# Engineering a nanobody against an ABC transporter permease

The target, an ABC transporter permease: MLINKENITSIIPQRAPFVMIDHLLAADETGFRTEFKIASDNLFLENTVLSESALIENIAQTCAAGFGYLNSLEEGGEPKLGFIGAVTQVQVEQAAKENDLIETSVQVLSTFDTIHLVEGTARSNGKVLLTCQMKIVLA

The starting nanobody, numbered sequentially rather than by an antibody scheme: EVQLVESGGGLVQPGRSLTLSCAASGFTVSTWQMGWYRQAPGKQRELVAAIHLGVTYYADSVKGRFTISRDNAKNSIYLQMNSLRPEDTALYYCAAYPRFPGRSYWGQGTQVTVSS

Co-folded model of the target and the binder:
């Protein structure tokens, strides 16, 4: 475990009540892994089911945590402004529900200058919930 | 550069309404977590309302009275404050949180004073 729940906002810019990751488990230049427990008061729940866009947000925050962690390891590393240029190839396999533990992995597929192409996969109980690709621009 | 400029504060009587505006530049309001915070004298800053990806949040003390909204065409967020009470007196701040590892951004604040 690299960053626990109590410290996750030290490496991501999101704040309560919209934080969608609990723990950063692993991060290196090739990928990131997080976990997130869907609490009953999560604002993205509708009738105990987490929206598909919330899973995309979970993947996006996983990227933010991974890149934020790697940036924090650099000497003189100032936080850099970043944004999502595109979300593509969204494939939904099944819904996430209240109380599920979401395990998310991100693979960095390519990097060109400030642009990173990644593929994110959200899982629960070993089953894929959603996959997508993201183009992330870090200035 | 990212900038947030609040407006719309003032002195009002209890029970009246005000609308606060936050004009943003240097980013698109639709893609960042944004919120309204307030700080009364001698107290800690507290979150009043927030919006992210179309989902809204309100502090219990303002639910049913305050409404946050977003106008993407004007790149702005608003706080509609109805049924104002003396306890709502504070300096109100607009805040924006980037998607990725960056700092939060804050406006200079707009004063709201609710008194007879």
């Amino acid at each position: 475990m690299l960053i626990n729940k109590e410290n996750i906002t030290s490496i991501i810019p999101q704040r309560a009540p919209f934080v969608m990751i609990d723990h950063l488990l692993a991060a290196d230049e090739t990928g990131f892994r997080t976990e997130f427990k869907i609490a009953s008061d999560n604002l993205f729940l509708e009738n105990t089911v987490l929206s598909e866009s919330a899973l995309i947000e979970n993947i996006a925050q996983t990227c933010a945590a991974g890149f934020g962690y790697l940036n924090s390891l650099e000497e003189g590393g100032e936080p850099k402004l970043g944004f999502i240029g595109a979300v593509t190839q969204v494939q939904v396999e099944q819904a996430a529900k209240e109380n599920d533990l979401i395990e998310t992995s991100v693979q960095v597929l390519s990097t060109f200058d400030t642009i990173h192409l990644v593929e994110g996969t959200a899982r629960s109980n070993g089953k894929v919930l959603l996959t997508c690709q993201m183009k992330i621009v870090l200035a | 550069e990212v900038q947030l400029v609040e407006s719309g504060g003032g002195l009002v009587q209890p029970g009246r309404s005000l609308t606060l505006s936050c004009a943003a530049s240097g980013f698109t309001v639709s893609t960042w977590q944004m919120g309204w915070y307030r700080q009364a004298p001698g107290k800690q800053r507290e979150l009043v309302a927030a919006i992210h990806l179309g989902v809204t949040y309100y502090a219990d003390s303002v639910k049913g009275r305050f409404t946050i909204s977003r106008d993407n065409a004007k790149n702005s967020i608003y706080l509609q404050m109805n049924s104002l009470r003396p306890e709502d007196t504070a300096l109100y701040y607009c805040a924006a949180y980037p998607r990725f590892p960056g700092r939060s951004y804050w406006g200079q604040g707009t004063q709201v004073t609710v008194s007879s």

All structures and effects on binding described here came from computational prediction, and none was measured in a laboratory.

## The CDR3 tip and CDR1

Step 1 changed the nanobody's isoleucine 51 to valine, arginine 99 to histidine and phenylalanine 100 to valine. The variant was predicted to bind worse than its parent, the best design so far, and was discarded. Phe100 had filled a largely nonpolar pocket lined by the target's Cys63, Ala64, Gly82, Phe83, Ile84, Ile136 and Leu138, whereas valine reached only Gly82 and Phe83. His99 replaced a salt bridge to target Glu57 with a hydrogen bond, and position 51 stayed peripheral. Both CDR3 losses plausibly mattered, but their effects could not be separated.

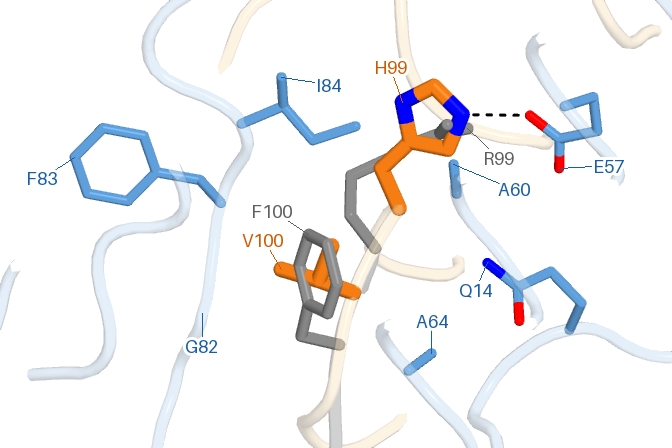
Phenylalanine 100 to valine and arginine 99 to histidine, with old side chains in gray, new ones in orange and target residues, including Glu57, Gly82 and Phe83, in blue. Throughout, dashed lines are the polar contacts of just the one model drawn; the text goes by what most predictions agree on, which may be fewer bonds.

Step 2, tryptophan 32 to methionine, was predicted to be deleterious. The CDR1 tryptophan had rested against target Leu81, but methionine found no stable partner, and the backbone hydrogen bond from binder Pro98 to target Gln14 disappeared. A broad, rigid ring probably supported this region better than a flexible chain.

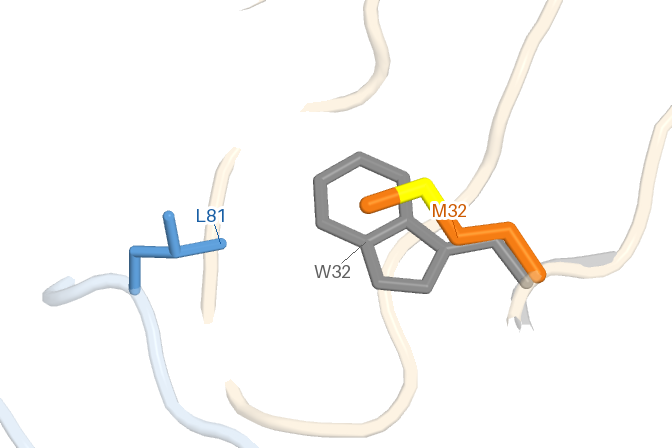
Tryptophan 32 to methionine, beside target Leu81.

## The rings of CDR2 and CDR3

Step 3 changed tyrosine 57 to valine, and the modelled interaction became far weaker. The tyrosine had lain against the target's Pro17 and Leu43. The variant could not be placed reliably on the target, so its contacts were unknown, although a short, branched side chain may have been unable to span that patch.

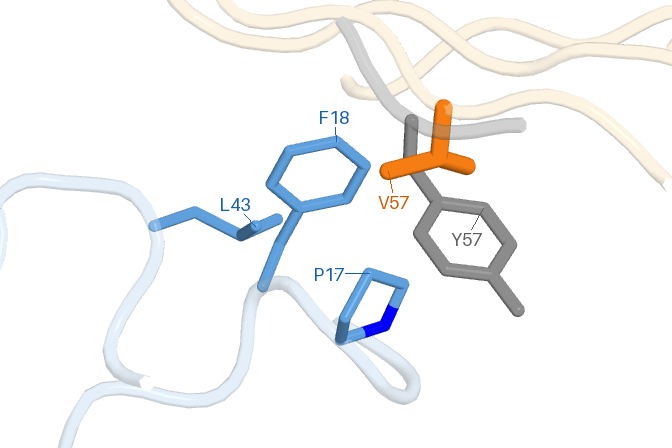
Tyrosine 57 to valine, with target Pro17, Phe18 and Leu43.

Step 4 combined tyrosine 97 to tryptophan, phenylalanine 100 to methionine and glycine 102 to glutamate, and was predicted to diminish binding. Trp97 retained the contacts with target Pro13 and Arg15, while Glu102 met target Pro79 and Leu81. Met100, however, no longer reached Cys63 or Phe83 in the pocket, and binder Pro98 lost its contacts with target Pro13 and Gln14. Poorer pocket filling or a shift in the loop could have been responsible.

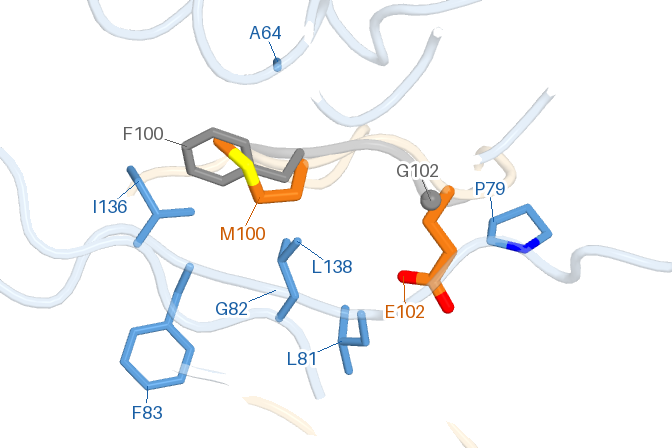
Phenylalanine 100 to methionine and glycine 102 to glutamate, with target residues including Pro79, Leu81 and Phe83.

In step 5, histidine 52 to asparagine was predicted to be strongly deleterious. Histidine had both touched target Phe18 and hydrogen-bonded to target Glu57. No dependable complex emerged for the variant. Asparagine can also donate a hydrogen bond, so the ring's reach and packing surface were probably important.

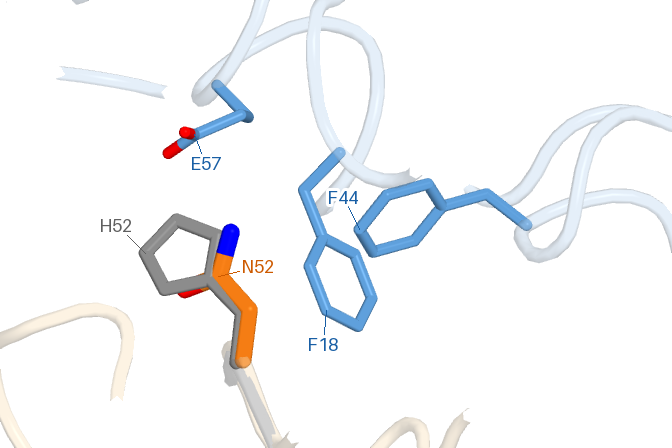
Histidine 52 to asparagine, near target Phe18, Phe44 and Glu57.

Step 6 combined valine 55 to serine, tyrosine 57 to phenylalanine and proline 101 to tyrosine. This variant was predicted to bind far better and replaced the starting design as the parent. Pro101 had touched the target's helical Ala64, Phe67 and Gly68 and made a backbone hydrogen bond with its Lys80. Tyrosine gave up that bond and Ala64 but covered a wider target surface comprising Phe67, Gly68, Asn71, Pro79, Lys80 and Leu138. Ser55 traded contact with target Phe18 for a hydrogen bond to the backbone of target Leu43, and Phe57 kept the same partners as the tyrosine before it. This step alone could not apportion the gain.

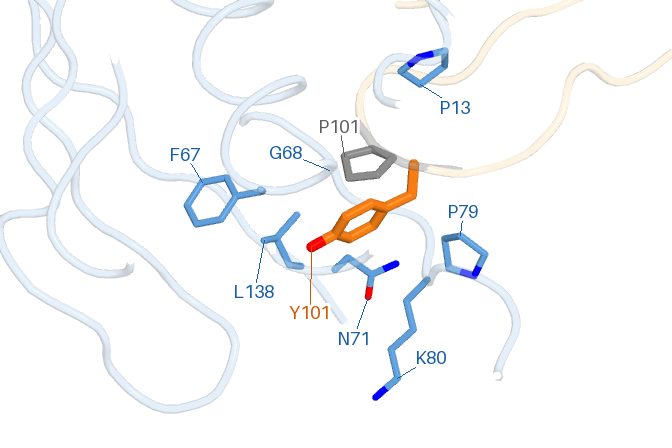
Proline 101 to tyrosine, among target residues including Phe67, Asn71, Lys80 and Leu138.

Step 7 changed tyrosine 101 to proline, and the modelled interaction weakened greatly. The restored proline touched only the target's Ala64 and Gly68. Because Ser55 and Phe57 stayed in place, this reversal isolated Tyr101 as a major contributor to the predicted gain, probably through its wider coverage. The parent kept the tyrosine.

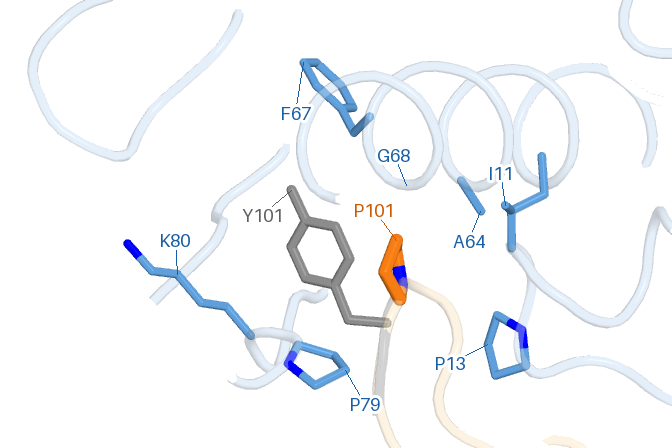
Tyrosine 101 to proline, with target residues including Ala64, Phe67 and Gly68.

Step 8 introduced glutamine 33 to tyrosine, serine 55 to valine and phenylalanine 100 to leucine, which together were predicted to diminish binding sharply. In the parent, Gln33 had hydrogen-bonded to the backbone of target Arg15 and touched target Phe18. Tyrosine may have disrupted that arrangement, or leucine may have fitted the Phe100 pocket poorly. The variant's placement was too uncertain to tell, and no single change could be blamed.

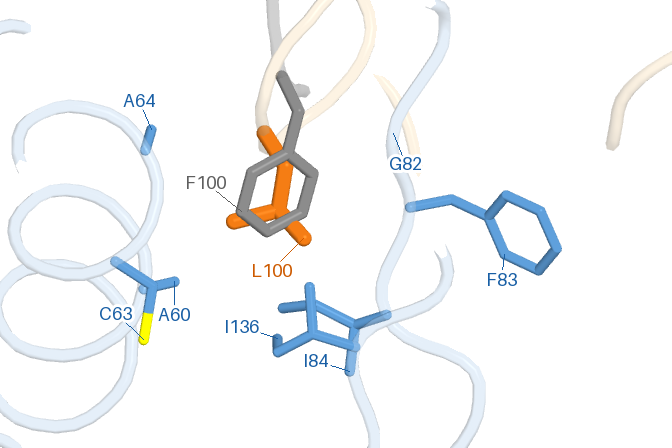
Phenylalanine 100 to leucine, with target residues including Cys63, Phe83, Ile84 and Ile136.

With step 9, phenylalanine 57 to serine, the nanobody was predicted to bind worse. Serine still touched target Pro17 but fell short of target Leu43, and binder Ser55 also lost its packing and hydrogen bond with that leucine. The ring therefore seemed to support its neighbour as well as making contacts of its own.

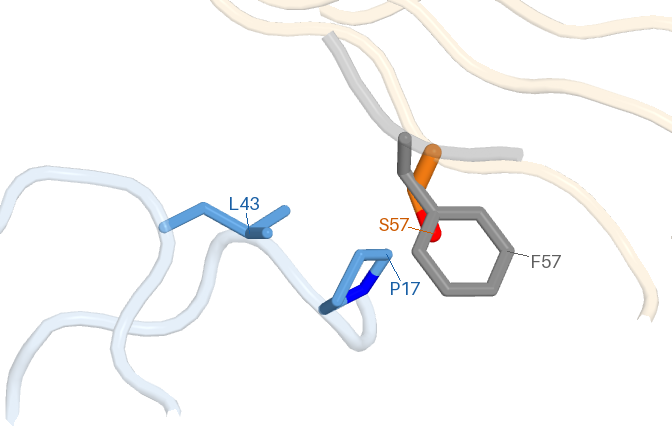
Phenylalanine 57 to serine, beside target Pro17 and Leu43.

Step 10 changed tyrosine 97 to arginine, tyrosine 101 to glutamate and glycine 102 to arginine, a set predicted to be highly deleterious. Arg97 brought a positive charge close to target Arg15. Glu101 retained only target Pro79 and Lys80, leaving the helix, while Arg102 reached target Ile11. Charge repulsion and lost aromatic packing were both reasonable explanations, though neither was isolated.

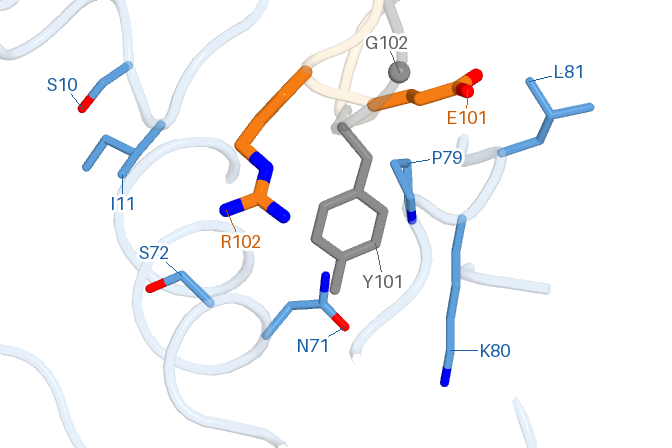
Tyrosine 101 to glutamate and glycine 102 to arginine, with target residues including Ile11, Pro79 and Lys80.

## The Phe18 patch and the nonpolar pocket of the target

Step 11, alanine 50 to tyrosine, made the modelled interaction much weaker. Alanine's methyl group had already been in contact with target Phe18, which suggested little room for a large ring. Crowding was thus a likely cause, although the variant yielded no trustworthy arrangement in which to check it.

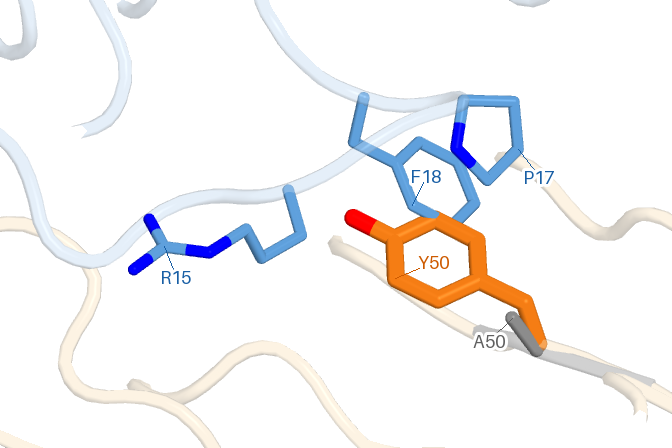
Alanine 50 to tyrosine, with the variant laid onto the parent's pose beside target Arg15, Pro17 and Phe18.

Step 12 brought together serine 55 to glutamate, phenylalanine 57 to tryptophan and phenylalanine 100 to tyrosine. The variant was predicted to bind far worse, and its position on the target was unresolved. Judging from the parent's contacts, each change carried a risk: a charge beside target Leu43 and Phe44, a larger ring against target Pro17, and a hydroxyl in the nonpolar pocket.

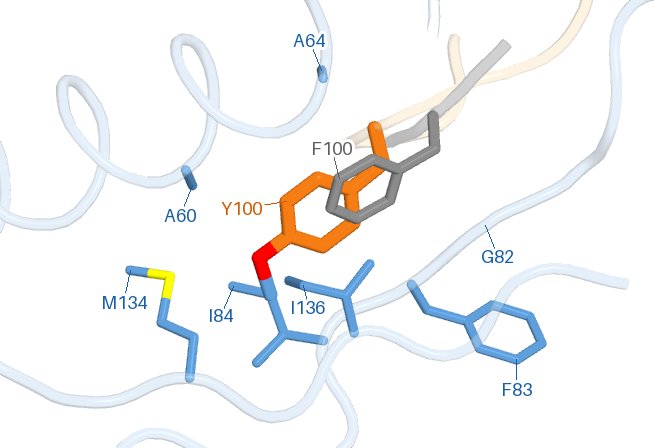
Phenylalanine 100 to tyrosine, with target residues including Ala64, Ile84, Met134 and Ile136.

Step 13 changed only phenylalanine 100 to tyrosine, which was predicted to diminish binding severely. Again no reliable complex was obtained, so one added hydroxyl sufficed for a large loss. The pocket around Phe100 probably lacked either the space or a hydrogen-bonding partner for it. This result left open whether the other changes of step 12 were tolerable.

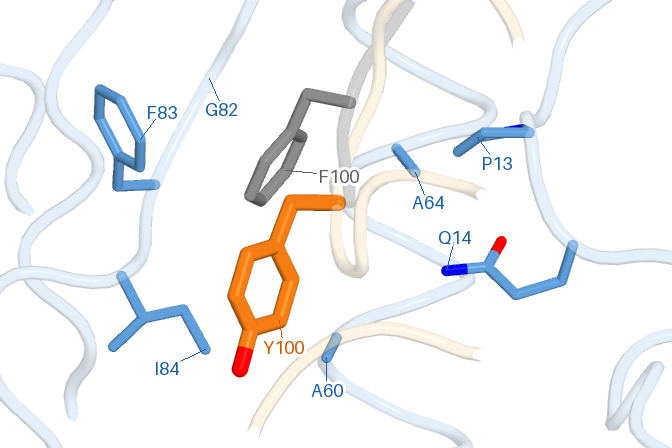
Phenylalanine 100 to tyrosine, with target residues including Ala60, Ala64, Phe83 and Ile84.

## Around the target's Glu57 and its loops

In step 14, arginine 99 to serine was predicted to be strongly deleterious. The backbone hydrogen bond to target Gln14 survived, as it required no particular side chain, but the salt bridge to target Glu57 was lost. New contacts elsewhere, including a salt bridge from binder Arg103 to target Glu78, did not compensate. The location of a charge pair evidently mattered more than simply having one.

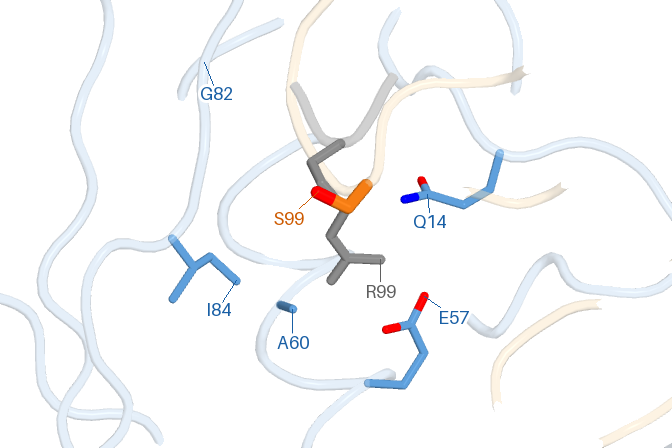
Arginine 99 to serine, with target residues including Gln14 and Glu57.

Step 15 changed isoleucine 51 to phenylalanine, and the modelled interaction weakened. Isoleucine had only grazed target Phe18, and phenylalanine made no lasting contact. The binder's Tyr37 and Leu47 gained contacts along target Ala16 to Phe18, while its Trp32 and Gln33 lost target Leu81 and Arg15, respectively. The effect appeared indirect, perhaps arising from a shift in how the nanobody sat.

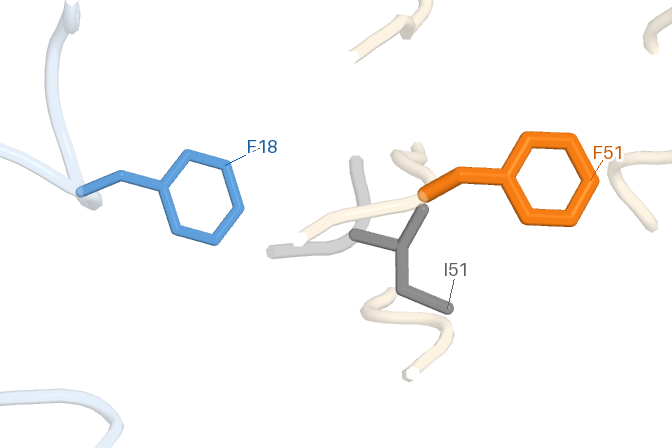
Isoleucine 51 to phenylalanine, near target Phe18.

Step 16, phenylalanine 57 to glutamine, was predicted to diminish binding. Glutamine still reached target Pro17 and Leu43, although binder Ser55 no longer packed against the latter. The contacts explained little here, but a flat, nonpolar face probably suited this patch better than a flexible amide, in keeping with the valine and serine results.

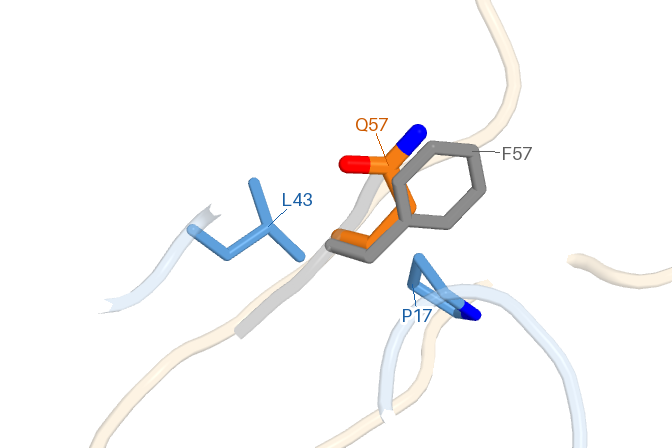
Phenylalanine 57 to glutamine, beside target Pro17 and Leu43.

After step 17, tyrosine 97 to isoleucine, the nanobody was predicted to bind far worse. Isoleucine kept the contact with target Arg15 and added target Pro13, so its own contacts did not account for the loss. Elsewhere, the binder's Gln33, Pro98 and Tyr101 lost packing against the target's Arg15, Pro13 and Phe67, respectively. A side chain branched close to the backbone may have distorted CDR3.

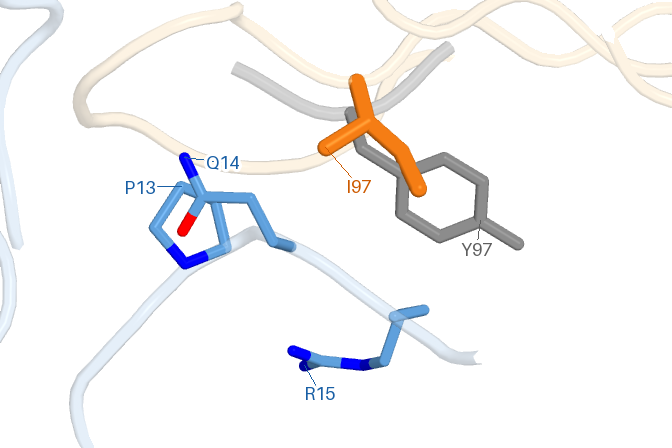
Tyrosine 97 to isoleucine, with target Pro13, Gln14 and Arg15.

Step 18, serine 55 to valine, was predicted to be beneficial and was kept. Valine gave up the hydrogen bond to the backbone of target Leu43 but regained target Phe18 while still touching Leu43 and Phe44. On this hydrophobic patch, nonpolar packing was apparently worth more than a hydrogen bond formed in competition with water. Ser55 had probably been a passenger in step 6, and Val55 was unlikely to have caused the loss in step 8.

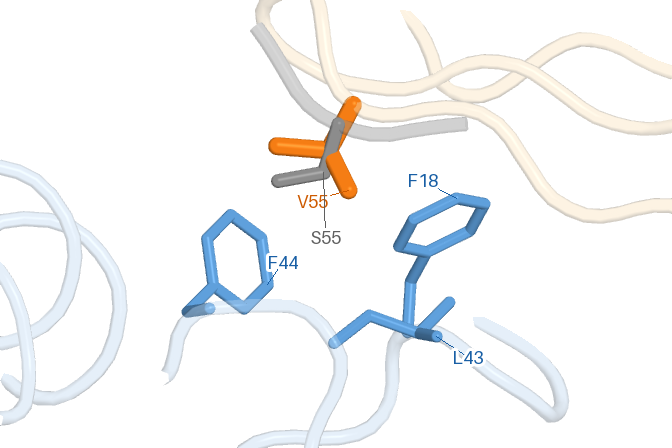
Serine 55 to valine, with target Phe18, Leu43 and Phe44.

## The whole interface

The best design was the product of step 18: EVQLVESGGGLVQPGRSLTLSCAASGFTVSTWQMGWYRQAPGKQRELVAAIHLGVTFYADSVKGRFTISRDNAKNSIYLQMNSLRPEDTALYYCAAYPRFYGRSYWGQGTQVTVSS

It differed from the start by tyrosine 57 to phenylalanine and proline 101 to tyrosine, and it was predicted to bind far better, with a confidently modelled interface. Only the change at position 101 had been examined in isolation.

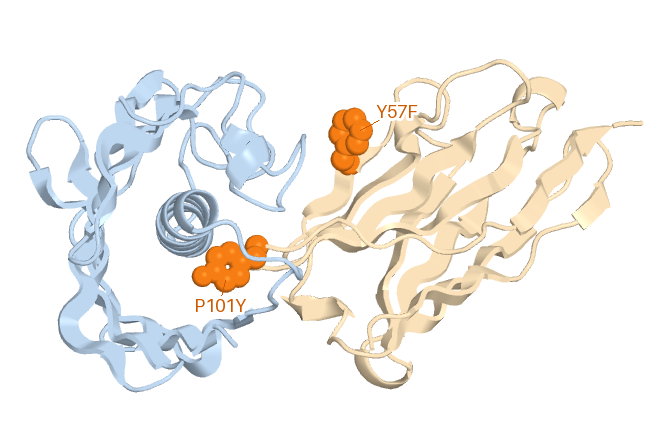
The final complex, with the target in pale blue, the nanobody in pale orange and the side chains that differ from the start as orange spheres.

The predictions favored a binder anchored by CDR3. Phe100 filled the target's nonpolar pocket, Tyr101 spread across the adjoining helix and loop, Arg99 paired with target Glu57, and Tyr97 lay against target Arg15. In CDR2, they favored a small residue at position 50, a histidine at 52 bridging target Phe18 and Glu57, a nonpolar valine at 55, and a phenylalanine or tyrosine ring at 57 over target Pro17 and Leu43. In CDR1, Trp32 was preferred to methionine against target Leu81, while Gln33 supplied a hydrogen bond but was never changed alone.

The predictions disfavored a hydroxyl on the binder's ring at position 100, added bulk at 50 or 51, loss of the arginine at 99, and non-aromatic replacements at 32, 52, 57, 97 or 101. Smaller side chains at 100 and a positive charge near target Arg15 also looked unfavorable, although that evidence came only from combined changes.